# Side-chain changes in a nanobody designed against a Flavobacteriaceae phage protein

Target, a phage protein from Flavobacteriaceae: MNNIKAQKLLNKIQRDLMRNGIITNTLVNDLKELRPLVVEEGQPLLAKVIRLTYEHVEAYDSFNIAIPGDDPVEEGEEAPVQEETTGQESLDYLLSLMADPSNRVNEIELREYVNAFNEYAEEN

Starting nanobody (VHH): QLQLVESGGGLVQAGGSLRLSCTASGSSYPMGWFRQGPGKEREFVAYITNRKGSLYYADSVKGRFTISRDNAKNTLYLQMNSLKSEDTAVYYCAAFLRGINRRLVWGKGTRVTVSS

The site combined a helical surface, including target Y93, R104, V105, I108, E109 and E112, with a loop at I67 to D70 and the acidic stretch after it. In the starting design, the first baseline, binder F44, Y47, Y56 and F96 lay against the helices, while R51 and R98 paired with acidic side chains. Residues are numbered sequentially along each chain, without an antibody scheme. All structures and outcomes here were computed, and no affinity was measured.

## 1. Y47->R, Y56->D and G99->Y

Binder Y47 rested on target V105 and I108, Y56 met I108 and hydrogen-bonded to E112, and G99 grazed I67 and Y93. With all three changed, predicted affinity decreased, and the baseline stood. The variant had no reliable pose. Putting charged groups beside hydrophobic I108 was a plausible cost, although the changes were not separated.

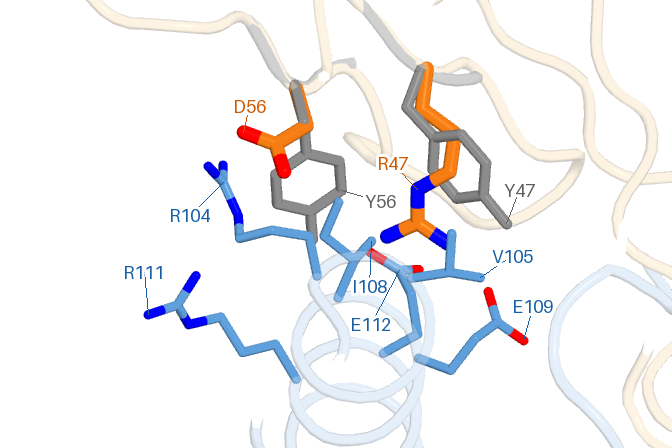
Y47->R and Y56->D are laid onto the baseline pose near target V105, I108 and E112, with old side chains gray, new ones orange and target residues blue. Only one of the repeated predictions is pictured each time, with dashes for its possible hydrogen bonds; a bond that most other predictions lack is treated as absent in the text.

## 2. Y47->K, R51->V and F96->W

This step altered binder Y47 again, along with R51, which formed a salt bridge to target E77 and a hydrogen bond to the E78 backbone, and F96, which covered target Y93, V105 and E109. The variant was predicted to bind worse and was dropped. It could not be placed with confidence, so lost packing, a lost charge pair and crowding by tryptophan all remained possible causes.

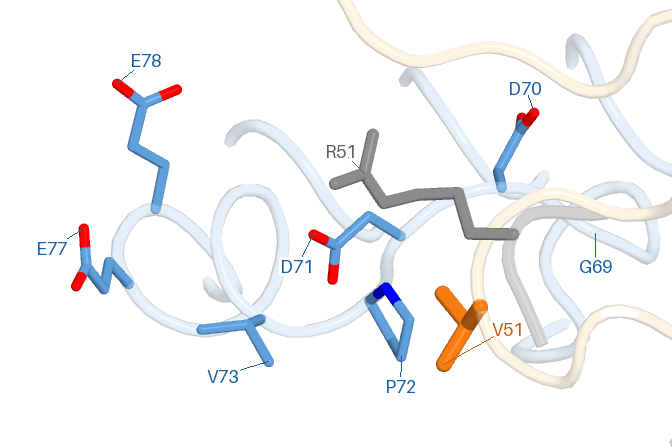
R51->V is shown near target D71, E77 and E78.

## 3. R51->Y, Y56->F and I100->L

In the baseline, binder R51 paired with target E77, Y56 contacted I108 and E112, and I100 leaned on E89. Changing them together was predicted to be damaging, and none was kept. No dependable pose emerged. Two of the changes were conservative, while the other removed a charge, but the loss could not be assigned among them.

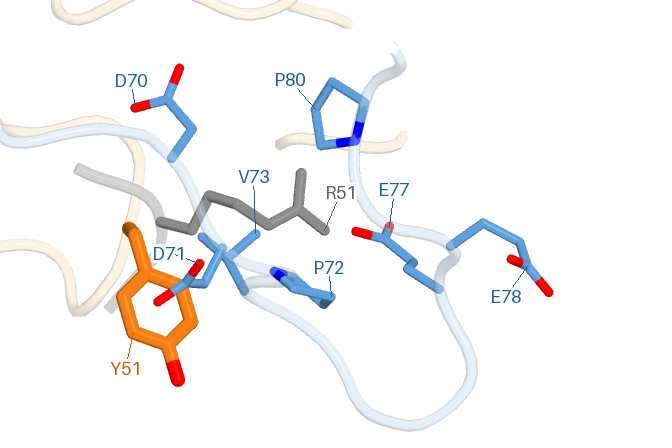
R51->Y is shown with target D70, D71, E77 and E78.

## 4. R98->P

Binder R98 lay against target I67, P68 and Y93, hydrogen-bonded to the P68 backbone and formed a salt bridge with E109. Proline lowered predicted affinity, so arginine stayed. The new geometry was uncertain, but proline has neither the reach nor the charge of arginine, and probably could not link the target's loop to its helices.

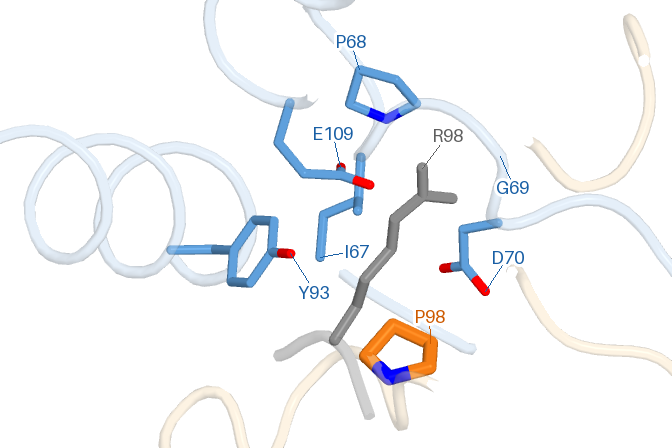
R98->P is shown among target I67, P68, Y93 and E109.

## 5. Y47->N

Here binder Y47, whose ring covered target V105 and I108, was changed alone. Predicted affinity fell, and the baseline was retained. Although the variant lacked a trustworthy pose, the result suggested that these aliphatic residues favored a broad, nonpolar partner. That reading also fitted the earlier variants with arginine or lysine at this position.

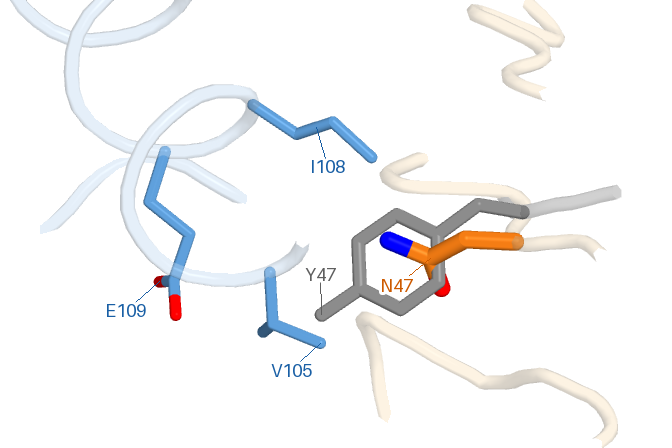
Y47->N is shown opposite target V105, I108 and E109.

## 6. N50->Y

Binder N50 made only glancing contact with target G69, D71 and E112. The tyrosine variant was predicted to bind worse and was set aside. Its contacts could not be established. Light contact need not mean spare room, and a large ring may have been hard to fit so close to the target's loop.

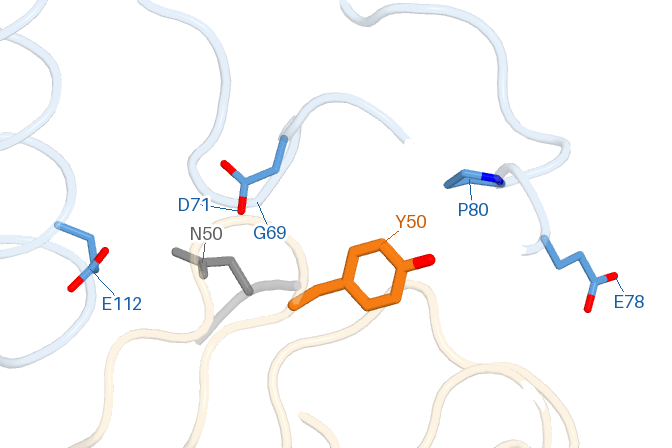
N50->Y is laid onto the baseline pose beside target G69, D71 and E112.

## 7. F96->L

The ring of binder F96 sat against target Y93, V105 and E109. Leucine was predicted to be advantageous, and this variant became the baseline. L96 kept V105 and E109 but no longer packed against Y93, and binder R102 lost a hydrogen bond to target S96. These losses did not explain the gain, though a smaller, branched side chain may have seated more easily against the helix.

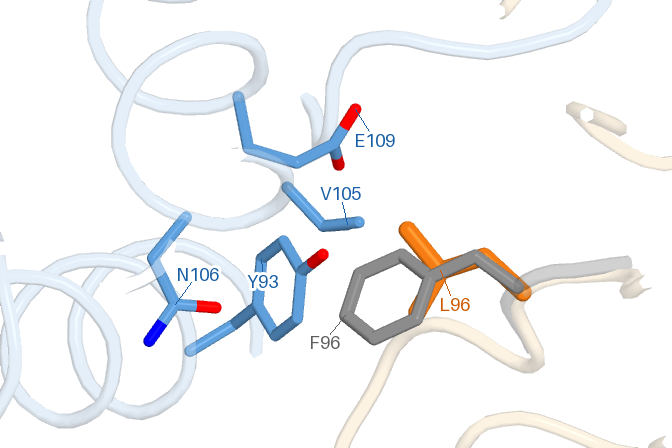
F96->L is shown with target Y93, V105 and E109.

## 8. R51->I

In the new baseline, binder R51 lay along target D70 and D71 and formed a salt bridge with the latter. Isoleucine was predicted to be tolerated, with no clear gain, and was not adopted. I51 contacted target G69 and D70, while binder R102 gained a salt bridge to E109 and some packing was lost elsewhere. The charge pair with D71 therefore seemed replaceable.

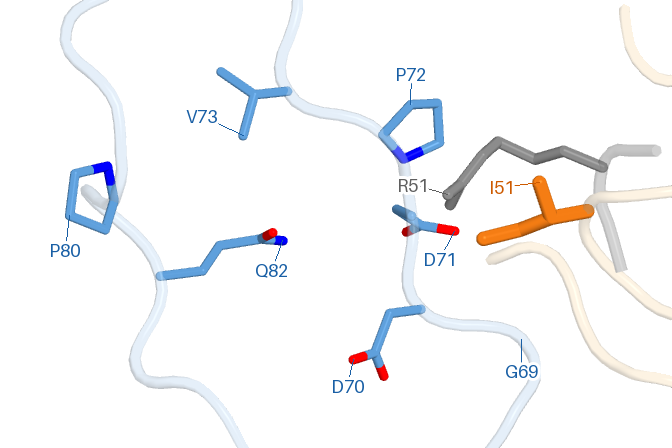
R51->I is shown beside target G69, D70 and D71.

## 9. S28->A, R51->H and G99->Y

Binder S28 brushed target D70, R51 paired with D71, and G99 lay at the edge of I67 and Y93. Predicted affinity remained about the same, leaving the baseline in place. A28 had no persistent contact and H51 only skimmed target G69 and D71, whereas Y99 settled against I67, Q82 and T85. The added packing may have offset the lost salt bridge, or neither may have mattered much.

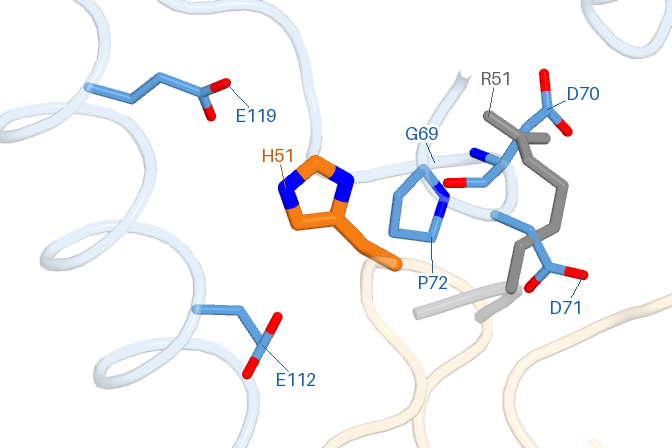
R51->H is shown near target G69, D70 and D71, with the old binder laid onto the new pose.

## 10. N50->Y, R51->E and G99->V

Binder N50 now rested on target G69 and D70 and hydrogen-bonded to the G69 backbone. R51 paired with target D71, and G99 scarcely reached I67 and Y93. The combination was predicted to bind far worse and was discarded. No reliable pose was obtained. Tyrosine at 50 had already been unfavorable alone, and repulsion between binder E51 and the target's aspartates may have added to the cost.

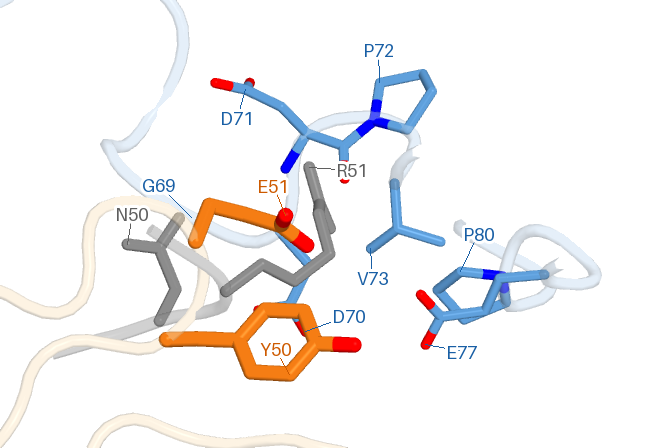
R51->E and N50->Y are laid onto the baseline pose near target G69, D70 and D71.

## 11. R102->I

Binder R102 stretched across target Y93 and L97 and hydrogen-bonded to N106. Predicted affinity decreased with isoleucine, so arginine was kept. I102 preserved both packing contacts but could not make the hydrogen bond. The polar end of arginine thus appeared to matter, and a new bond from the binder Y57 backbone to target R104 did not make up the difference.

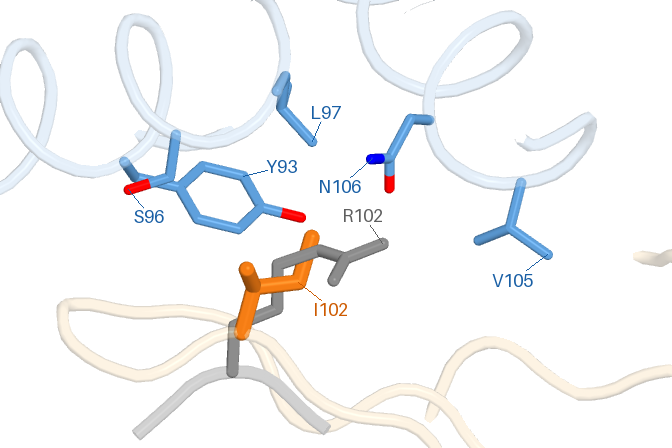
R102->I is shown with target Y93, L97 and N106.

## 12. N50->S

This change shortened binder N50, which touched target G69 and D70 and bonded to the G69 backbone. Serine left predicted affinity essentially level and was not carried forward. S50 hydrogen-bonded to target D71 instead. Elsewhere, binder F34 and I100 gained packing, and Y56 lost its bond to target E112. In this setting, one small polar residue could apparently stand in for another.

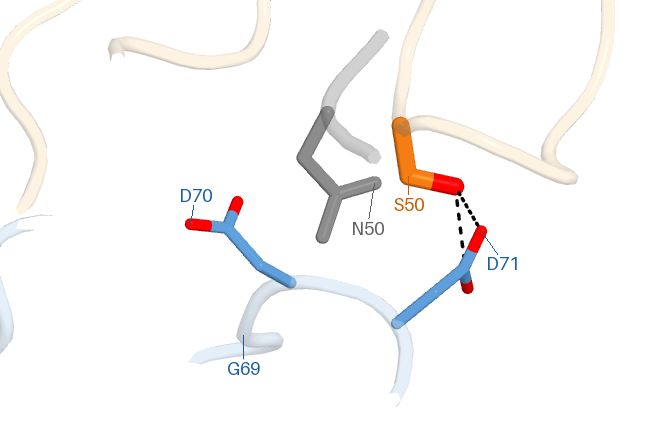
N50->S is shown beside target G69, D70 and D71.

## 13. K52->W, G53->D and R98->P

Neither K52 nor G53 of the binder had a lasting contact in the baseline, whereas R98 engaged target I67, P68, Y93 and E109. Predicted affinity increased greatly, and all three changes entered the baseline.

The pose shifted, with W52 lying across target E112, N115 and A116. Binder T49 and S54 gained hydrogen bonds to target E112 as Y56 lost its own, and binder R51 formed a salt bridge with E119. D53 made no stable contact, and P98 only grazed target D70. The broad indole against the helix was the likeliest source of the gain, but no variant isolated it.

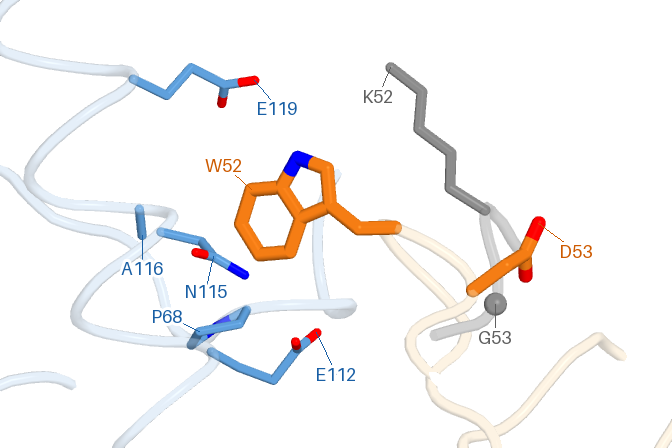
K52->W and G53->D are shown near target E112, N115, A116 and E119.

## 14. S28->T, S54->N and I100->L

Binder S28 had no regular partner, S54 hydrogen-bonded to target E112, and I100 rested on T85 and E89. These changes were predicted to be damaging and were not retained. T28 brushed target D71, N54 still bonded to E112, and L100 kept only E89. Binder Y56 also lost its packing against target R111, and R102 its bond to Y93. Several small disturbances may have added up, with no single change clearly responsible.

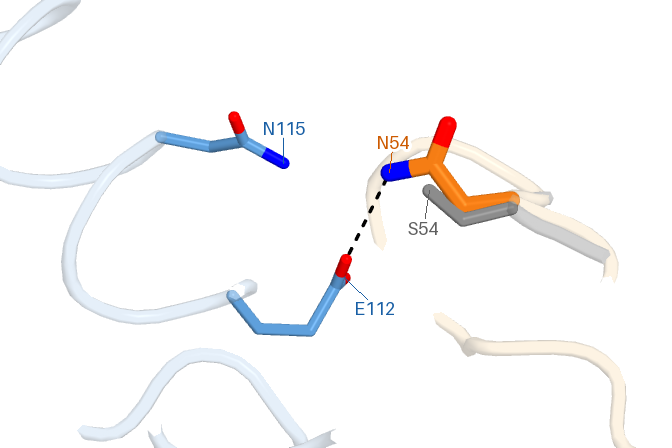
S54->N is shown with target E112 and N115.

## 15. P98->R

Binder P98, in marginal contact with target D70, was returned to arginine. The variant was predicted to bind better and became the baseline. R98 packed against target I67 and Y93, hydrogen-bonded to Y93 and the P68 backbone, and restored the salt bridge to E109. This agreed with step 4 and implied that step 13 had gained despite its proline: a favorable combination can conceal a costly change.

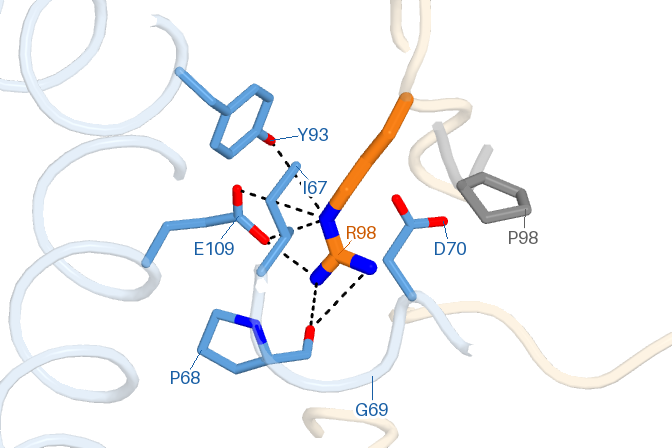
P98->R is shown among target I67, P68, Y93 and E109.

## 16. Y56->T

The ring of binder Y56 lay over target I108 and R111. With threonine, predicted affinity decreased sharply, and tyrosine was kept. T56 still touched I108 and bonded to target R104, but no longer packed against R111. The pose moved, and binder N50 lost its hold on target G69. The ring had probably helped set the orientation of the whole nanobody.

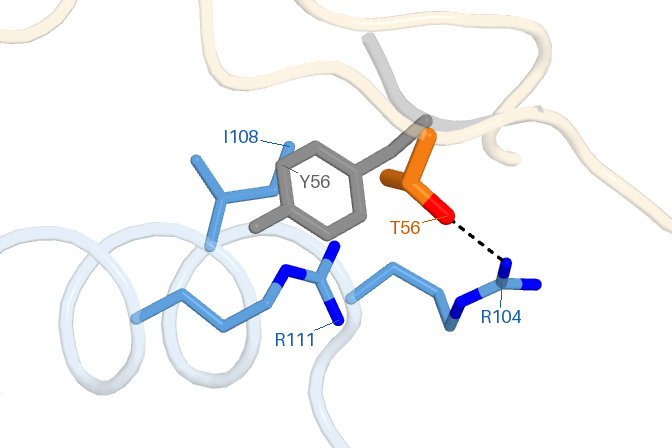
Y56->T is shown with target R104, I108 and R111, with the old binder laid onto the new pose.

## 17. N50->S

Binder N50, which now packed against target G69 and bonded to its backbone, was again changed to serine. The variant was predicted to bind worse, and the baseline stood. S50 kept the hydrogen bond but lost the packing. The same change had been neutral in step 12, perhaps because serine could bond to target D71 in that earlier pose.

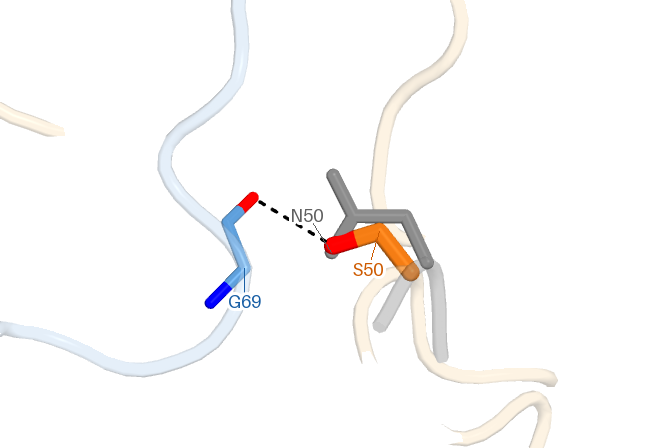
N50->S is shown beside target G69, with the old binder laid onto the new pose.

## What the predictions favored

The best design came from step 15. It carried F96->L, K52->W and G53->D, had a confidently modelled interface, and was predicted to bind far better than the start.

Its sequence: QLQLVESGGGLVQAGGSLRLSCTASGSSYPMGWFRQGPGKEREFVAYITNRWDSLYYADSVKGRFTISRDNAKNTLYLQMNSLKSEDTAVYYCAALLRGINRRLVWGKGTRVTVSS

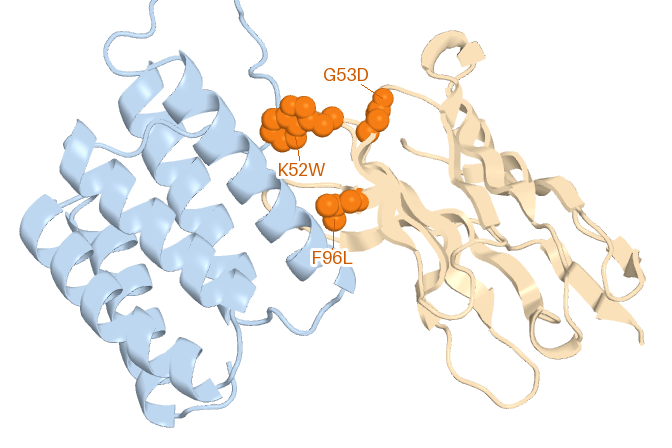
The whole final complex is shown with the target pale blue, the binder pale orange and side chains that differ from the start as orange spheres.

On the target's helices, the predictions favored broad, largely nonpolar side chains: binder Y47 over V105 and I108, Y56 over I108 and R111, and probably W52 across E112, N115 and A116. Leucine was preferred to phenylalanine at binder position 96. Binder F44 and L104 added packing but were never varied.

Around this core, they favored polar partners for the target's acids and exposed backbone. Binder R98 and R102 both engaged target Y93 and E109, the hydroxyls of binder T49 and S54 met E112, and N50 fitted against the loop at G69. Binder positions 28, 51 and 99 appeared more permissive, at least in the earlier pose.

The predictions argued against replacing binder Y47 or Y56 with small polar residues, giving up arginine at 98 or 102, and placing a bulky ring at 50, where even serine was costly in the final pose. Charges at 47 or 56 and an acid at 51 also looked unfavorable, although these were seen only alongside other changes.